The site on the DNA polymerase beta domain protein region posed a mixed chemical problem. Acidic side chains and backbone polar groups lay among hydrophobic residues, across a surface built from helices, strands and loops. Covering nonpolar groups is generally favorable, but taking water away from a charge is costly, and a binder here had to reconcile the two.

Target sequence: MRSFIVEESLNSVRVFWLKRDELIKELHRVAKEVGEKDDKVVKIVLFGSLAEGRAVPGSDADVLILLREDNRRFMDKIPEYLEKFSIDFPVEVFPYTVSEINPLVEEALKKGIVLFERK

Starting binder, a 121-residue nanobody: QVQLVESGGALVQPGGSLRLSCAASGFIFRLHHMRWYRQAPGKEREWVAGISALRGYTKYEDSVKGRFTISRDDARNTVYLQMNSLKPEDTAVYYCAKRQPLSSYILLEYWGQGTQVTVSS

Modelled complex:
């Protein structure tokens, strides 16, 4: 059973919920595999509405991938990491290098859930 | 330049069907999650359905589940919304959308101009 969205009836109204904890657990598993197989990866962080506990079924999972070094343009890095985070839920990937620290990266590092960290 | 162009909106009777299309250009379509939103008069824009890149995983808002089907054709850079069993409450402007991370730390959400769907009672 790979669905992260649950349908339930409440007071004669159909309600759909996000299995947040199960989704985060799957993201931990995937992130560990990605980090262990790719020496460039320094840290992987879940951020945004899912990390902050305010996600809804229409939300994406926003994942920062912090890289030691990578000379590719930002958009050219996305296909690699999008494929690696391909699960039965939409994951948006944000592959930045340690030299590209910006307000989004800072916020993610502050409020996010660390999924993988290299020692 | 990212462009999203919706089409297929029309006036239909309750119980009818419509198929909306969204032609996309200016980005590598197959690598992007795509979404439909709608906005009824006097209401905030609400998410309707989404389809993931690559695996094609679909998600639906409660009130349309079982009646609407989102699909994509990566070869034609097009996302579709098949709407069946239409109800007056489905009356809205329908928008397709995508999110795009930028190297400048901005996450943009791109929207089309919308297509009007009217379900008359």
């Amino acid at each position: 059973m790979r669905s992260f969205i649950v349908e339930e009836s409440l007071n004669s109204v159909r309600v759909f919920w996000l299995k947040r904890d199960e989704l985060i657990k799957e993201l931990h598993r995937v992130a560990k595999e990605v980090g262990e197989k790719d020496d460039k990866v320094v840290k992987i962080v879940l951020f945004g509405s899912l990390a902050e506990g305010r996600a809804v079924p229409g939300s994406d999972a926003d994942v920062l991938i912090l890289l030691r070094e990578d000379n590719r343009r930002f958009m050219d890095k996305i296909p690699e990491y999008l494929e690696k985070f391909s699960i039965d839920f939409p994951v948006e990937v944000f592959p930045y290098t340690v030299s590209e620290i910006n307000p989004l990266v800072e916020e993610a590092l502050k409020k996010g859930i660390v999924l993988f960290e290299r020692k | 330049q990212v462009q999203l162009v919706e089409s297929g909106g029309a006036l239909v009777q309750p119980g009818g069907s419509l198929r909306l299309s969204c032609a996309a250009s200016g980005f590598i379509f197959r690598l992007h999650h795509m979404r439909w939103y709608r906005q009824a008069p006097g209401k905030e824009r609400e998410w309707v359905a989404g389809i993931s890149a690559l695996r094609g995983y679909t998600k639906y808002e409660d009130s349309v589940k079982g009646r609407f089907t989102i699909s994509r054709d990566d070869a034609r850079n097009t996302v579709y919304l098949q709407m069946n069993s239409l109800k007056p409450e489905d009356t809205a402007v329908y928008y397709c959308a995508k999110r795009q991370p930028l190297s400048s730390y901005i996450l943009l959400e791109y929207w089309g101009q919308g297509t009007q769907v009217t379900v008359s009672s």

All structures and outcomes were computed, and none was checked by experiment. Numbering is sequential along each chain rather than by an antibody scheme, and residues belong to the binder unless assigned to the target. Each variant was made from, and compared with, the best design so far, called the incumbent. The first incumbent was the starting nanobody, which could not be placed reliably on the target.

## Variant 1

With R55N in CDR2 and R99Y in CDR3, the modelled interface deteriorated, and the starting design stayed. Removing two positive charges may have been unhelpful against an acidic site, but neither design had a dependable pose from which to read contacts.

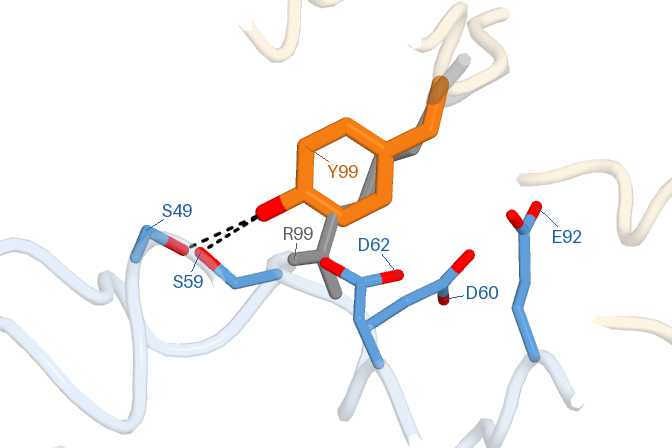
R99Y near target D60, D62 and E92, with the old binder laid onto the new pose; close-ups show the old side chain in gray, the new in orange and target residues in blue. These views use one predicted model apiece and draw its polar contacts as dashes; the text counts only contacts that most of the models share.

## Variant 2

H33Y in CDR1 and R55S in CDR2 made the modelled interface deteriorate, and both were dropped. One enlarged a ring and the other removed a charge. The placement remained uncertain, so no contact could explain the result.

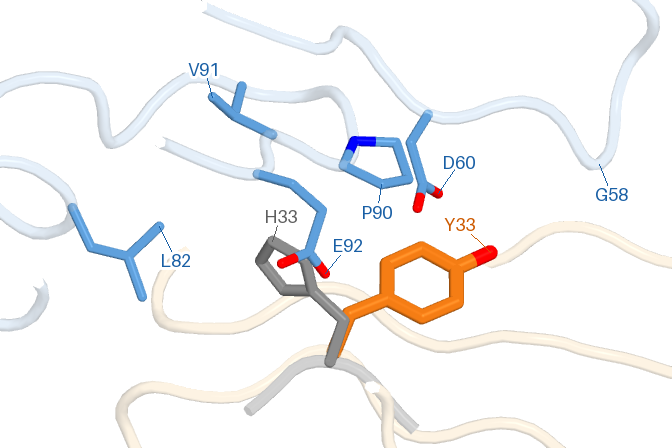
H33Y beside target D60, P90, V91 and E92.

## Variant 3

H33N in CDR1 and L102G in CDR3 improved the modelled interface greatly, giving a new incumbent with a well-defined pose. N33 hydrogen-bonded to target D60 and to the backbone of target V91, a role suited to a compact amide that can both donate and accept hydrogen bonds. G102 made no persistent contact, although glycine may have let CDR3 bend differently. The contributions of the two mutations could not be separated.

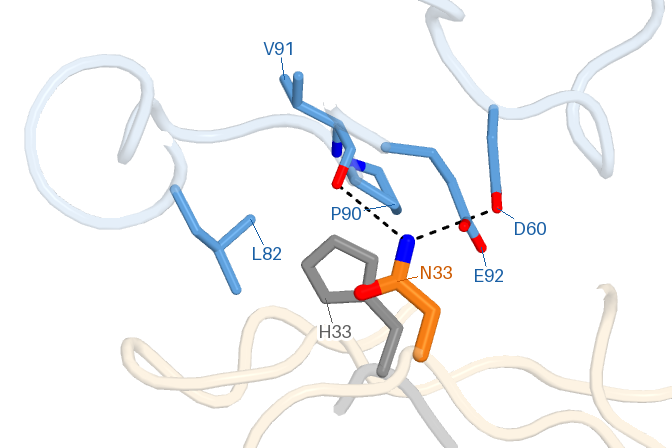
H33N among target D60, L82, P90, V91 and E92.

## Variant 4

The modelled interface deteriorated sharply with Y57I in CDR2 and L108G in CDR3. Y57 had rested against target D88, F89 and P90, whereas I57 missed the proline. Y105 also lost target L104, while P101 gained target F74. Position 108 had no lasting contact in either design, so any harm from the glycine was probably indirect, perhaps through a looser loop.

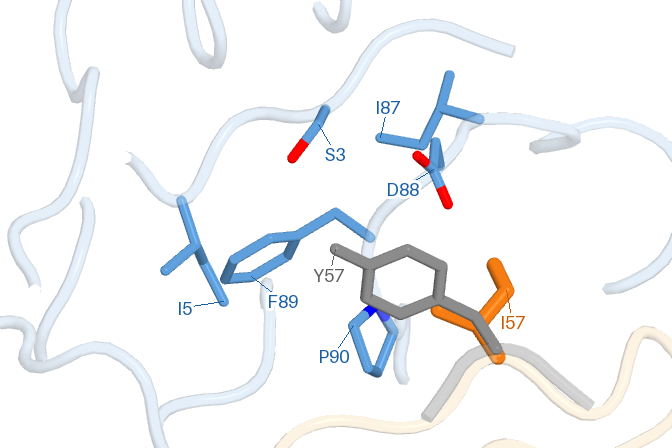
Y57I alongside target I87, D88, F89 and P90.

## Variant 5

L31I in CDR1 came with L54H, R55E and Y57H in CDR2, and the modelled interface deteriorated markedly. I31 kept the contacts of leucine with target I78 and P79. H54 exchanged the hydrophobic target L82 for target S86, and H57 only grazed the loop that tyrosine had covered. E55 hydrogen-bonded to target S86 but could not replace the arginine's salt bridge to target D88. These losses suggested that the damage lay in CDR2.

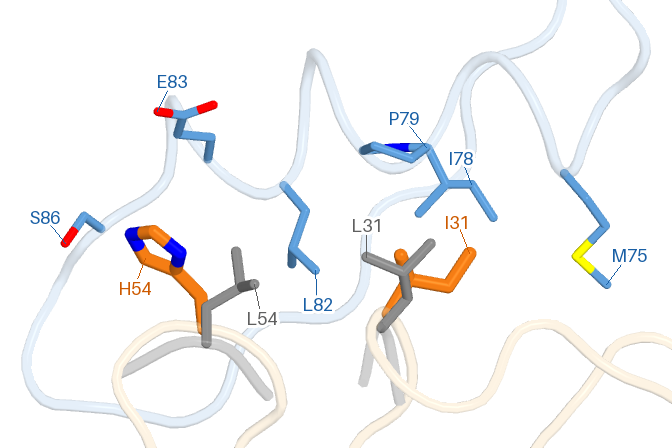
L31I and L54H with target I78, P79, L82, E83 and S86.

## Variant 6

Pairing Y57F with L107H caused a large deterioration in the modelled interface, and no reliable pose remained. In the incumbent, L107 of CDR3 lay against target F94 and L104, a nonpolar patch that would plausibly suit histidine less well. A cost from losing the hydroxyl at position 57 could not be excluded.

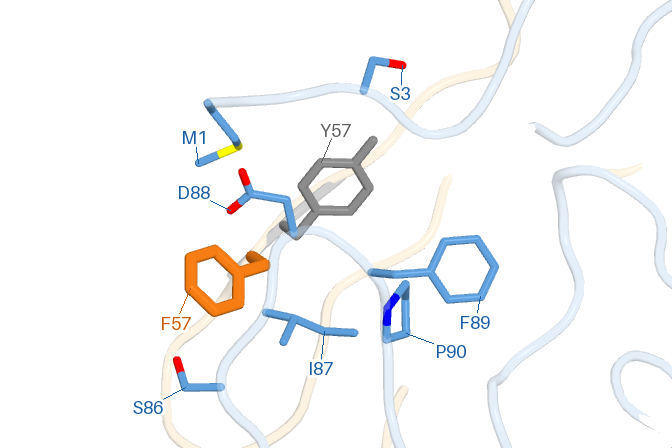
Y57F near target S86, D88, F89 and P90.

## Variant 7

After L54M in CDR2 and S104T, Y105D and L107S in CDR3, the modelled interface deteriorated substantially. M54 preserved contact with target L82 and E83, and T104 settled against target P103 and L104. However, D105 gave up the tyrosine's contacts with target N102, P103 and L104, and S107 left target F94 and L104. The binder shifted, and N33 lost its backbone hydrogen bond. Small polar side chains probably covered this hydrophobic patch poorly.

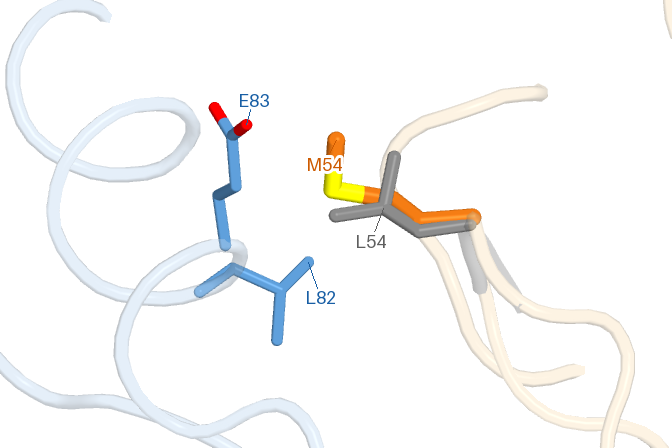
L54M next to target L82 and E83.

## Variant 8

N33R and P101Y produced a severe deterioration of the modelled interface, leaving the placement unresolved. Arginine might seem a natural partner for target D60, but it may have been too long for the space where N33 made its hydrogen bonds. P101 had touched target F94 and L104, and the separate effect of tyrosine there was unknown.

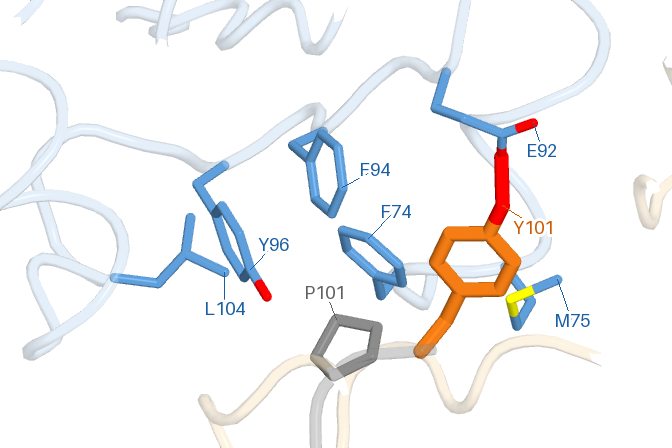
P101Y amid target F74, F94, Y96 and L104.

## Variant 9

When L54P, Y57F, R99L and L107I were combined, the modelled interface deteriorated steeply and the pose became uncertain. R99 had formed salt bridges with target D60 and D62, which leucine cannot make. Proline could also have distorted CDR2 where L54 had met target L82 and E83. Variant 3 remained the incumbent.

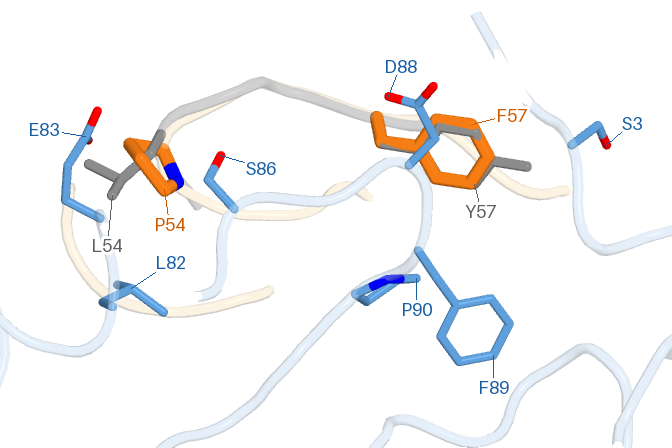
Y57F and L54P, laid onto the earlier design's pose, with target L82, E83, D88, F89 and P90.

## Variant 10

With L31I and Y57I, the modelled interface improved, and both mutations were carried forward. Each isoleucine kept its predecessor's partners: target I78 and P79 for I31, and target D88, F89 and P90 for I57. Elsewhere, R55 gained a hydrogen bond to the backbone of target E83, and Q100 reached target M75. Salt bridges from R55 to target D88 and from R99 to target D60 were lost, as was the contact of Y105 with target L104.

This mixed exchange did not clearly explain the gain. It did show that isoleucine could be accommodated at position 57, making L108G the likelier liability in variant 4.

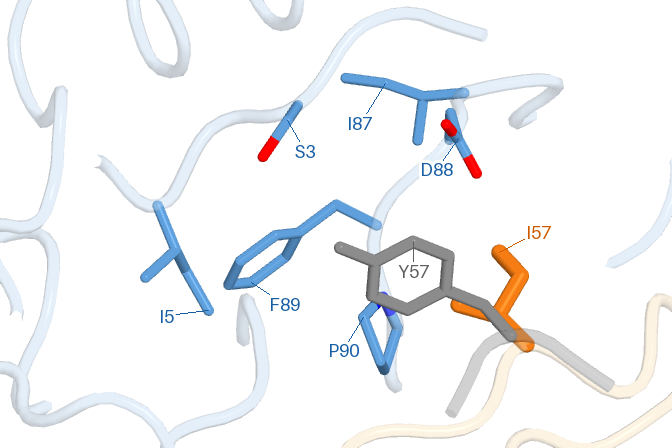
Y57I shown with target I87, D88, F89 and P90.

## Variant 11

H32Y, R35T, I57F and S104L made the modelled interface deteriorate considerably. In CDR1, R35 had formed a salt bridge with target D60 and a hydrogen bond to the backbone of target G58, and the short threonine did neither. Y32 lost the histidine's contact with target M75, F57 lost target F89, and L104 merely brushed target P103, as serine had. N33 also lost its bond to target V91, so a disrupted polar network was a plausible cause.

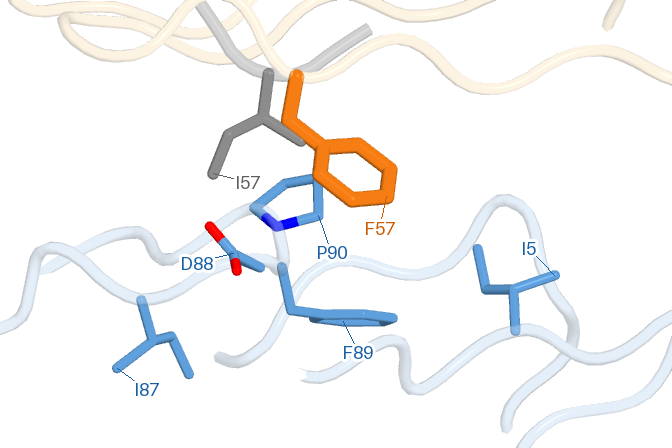
I57F beside target I87, D88, F89 and P90.

## Variant 12

The modelled interface deteriorated greatly with L54D and R99S, and the binder could no longer be placed with confidence. L54 had lain against target L82 and E83, where aspartate would bring a negative charge toward a hydrophobic residue and another acid. Serine could not sustain the salt bridge from R99 to target D62. Either mutation could have been responsible.

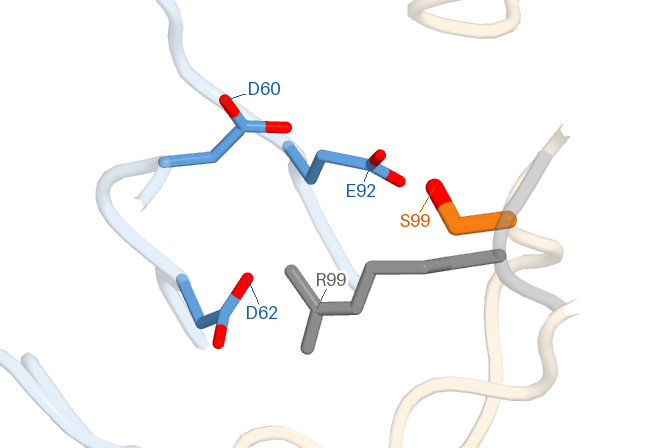
R99S, laid onto the earlier design's pose, near target D60, D62 and E92.

## Variant 13

S52W in CDR2 and L107V in CDR3 led to a pronounced deterioration of the modelled interface, with no trustworthy pose. The small S52 had fitted against target P90, where tryptophan may have lacked room. Valine, meanwhile, shortened the side chain that had reached target F94 and L104.

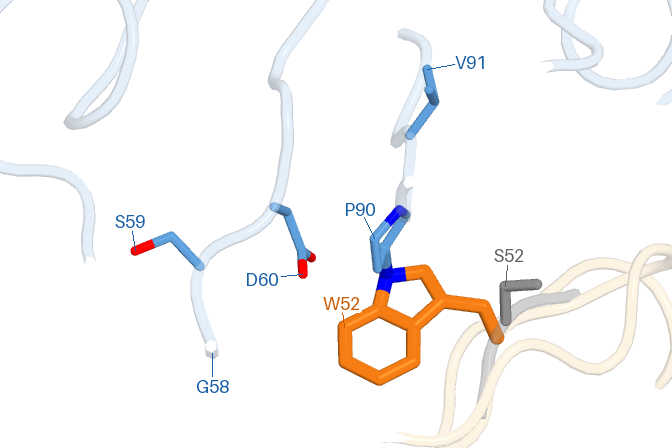
S52W among target G58, S59, D60, P90 and V91.

## Variant 14

I28T, L54M, P101F and E109F together improved the modelled interface, and this variant became the incumbent. F101 retained the proline's contacts with target F94 and L104 and added target F74. M54 lay against target P79 and L82 instead of L82 and E83. I31 picked up target M75 as H32 and Q100 released it, while T28 and F109 made no consistent contact. Fuller coverage of the aromatic patch by F101 was a reasonable explanation, although no variant isolated it.

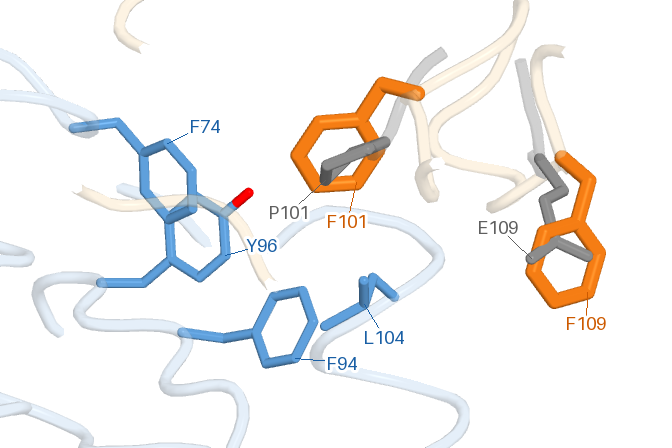
P101F and E109F with target F74, F94, Y96 and L104.

## Variant 15

Following R99E and Y105T in CDR3, the modelled interface deteriorated sharply and lost its defined pose. In the incumbent, R99 formed salt bridges with target D62 and E92, so glutamate would be expected to turn attraction into repulsion. Threonine also removed the ring that had covered target N102 and P103.

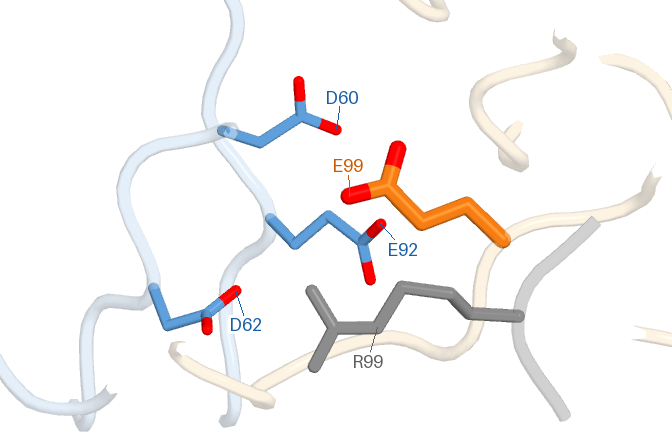
R99E, laid onto the earlier design's pose, beside target D60, D62 and E92.

## Variant 16

S52D, R99H, S104N and L107I brought a large deterioration in the modelled interface, and the placement was unreliable. Histidine, shorter and mostly neutral, was unlikely to maintain the salt bridges of R99. Aspartate added a negative charge where S52 had met target P90, close to target D60. S104 had made only marginal contact, while isoleucine altered the shape presented to target F94 and L104.

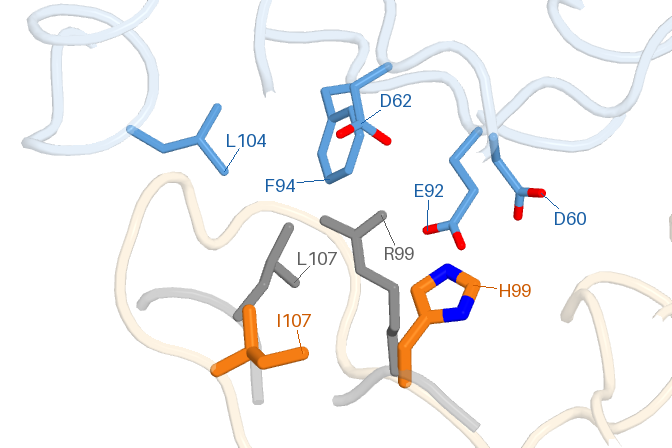
L107I and R99H, laid onto the earlier design's pose, with target D60, D62, E92, F94 and L104.

## Variant 17

With I57L and S104D, the modelled interface deteriorated markedly. L57 kept target D88 and F89 but lost target P90, and D104 lacked even the serine's light contact with target P103. The binder moved, and R55 lost its hydrogen bond to the backbone of target E83. Side-chain branching or the added charge may have mattered, but these modest contact changes did not fully account for so large an effect.

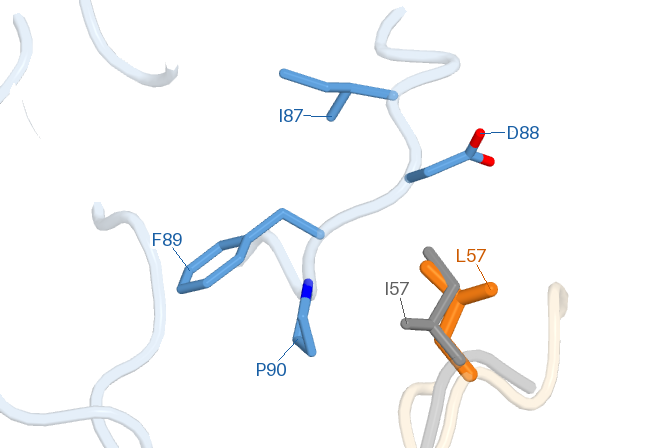
I57L alongside target I87, D88, F89 and P90.

## Variant 18

Combining R35N, K59Y, Y105R and L107F made the modelled interface deteriorate substantially. N35 lost the arginine's salt bridges to target D60 and E92. K59 had paired with target D60 and hydrogen-bonded to the backbone of target P57 and S59, whereas Y59 lay against target F89 and P90 and bonded to the former's backbone. R105 kept only target P103, and F107 only target F94. In the shifted pose R99 regained its salt bridge to target D60, apparently too little to offset the losses.

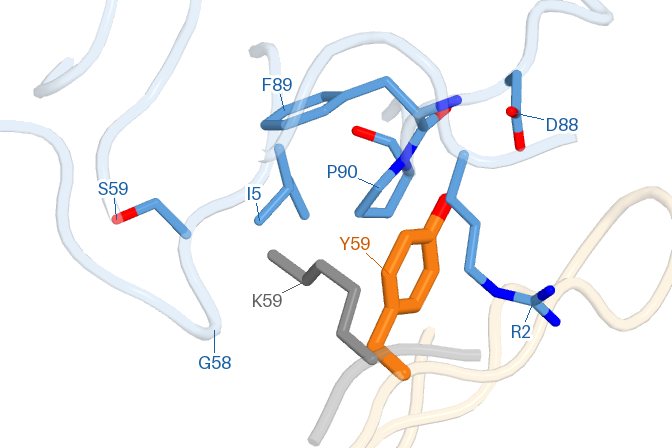
K59Y near target G58, S59, D88, F89 and P90.

## The resulting design

Variant 14 was the best design overall, with a confidently modelled interface that had improved greatly on the start. It carried I28T, L31I, H33N, L54M, Y57I, P101F, L102G and E109F.

Final sequence: QVQLVESGGALVQPGGSLRLSCAASGFTFRIHNMRWYRQAPGKEREWVAGISAMRGITKYEDSVKGRFTISRDDARNTVYLQMNSLKPEDTAVYYCAKRQFGSSYILLFYWGQGTQVTVSS

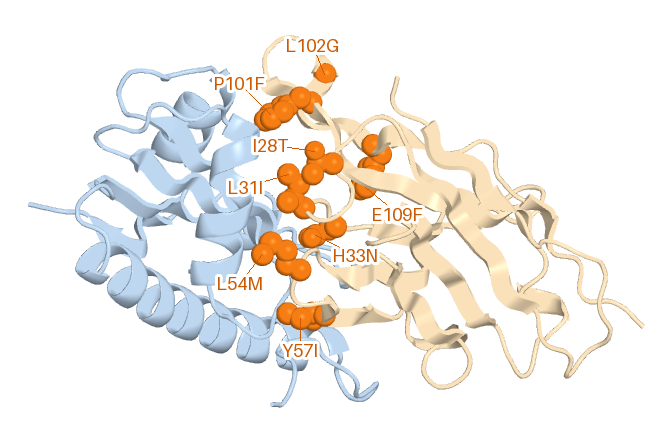
The whole final complex, with the target in pale blue, the binder in pale orange and side chains that differ from the start as orange spheres.

Because mutations always came in groups, preferences at single positions remained inferences. At the acidic cluster of target D60, D62 and E92, the predictions favored long, positively charged side chains, namely R35, K59 and R99, together with the small amide of N33. R55 supplied further hydrogen bonds at target E83 and S86.

Around this polar network, they favored closely fitted nonpolar side chains. I31 and M54 covered the helical surface of target M75, I78, P79 and L82, and I57 spanned target D88 to P90, with the small S52 also meeting that proline. The aromatic F101 and aliphatic L107 shared the patch of target F74, F94 and L104. Y105 laid its ring against target N102 and P103, and framework W47 rested on target P57 and G58.

The predictions disfavored variants that removed the positive charge at 35, 59 or 99, put bulky residues at 33 or 52, replaced Y105 or L107, or added acidic residues to the binding loops. Overall, they favored a binder that met the target's acidic cluster with positive charges and its hydrophobic patches with side chains of matching shape.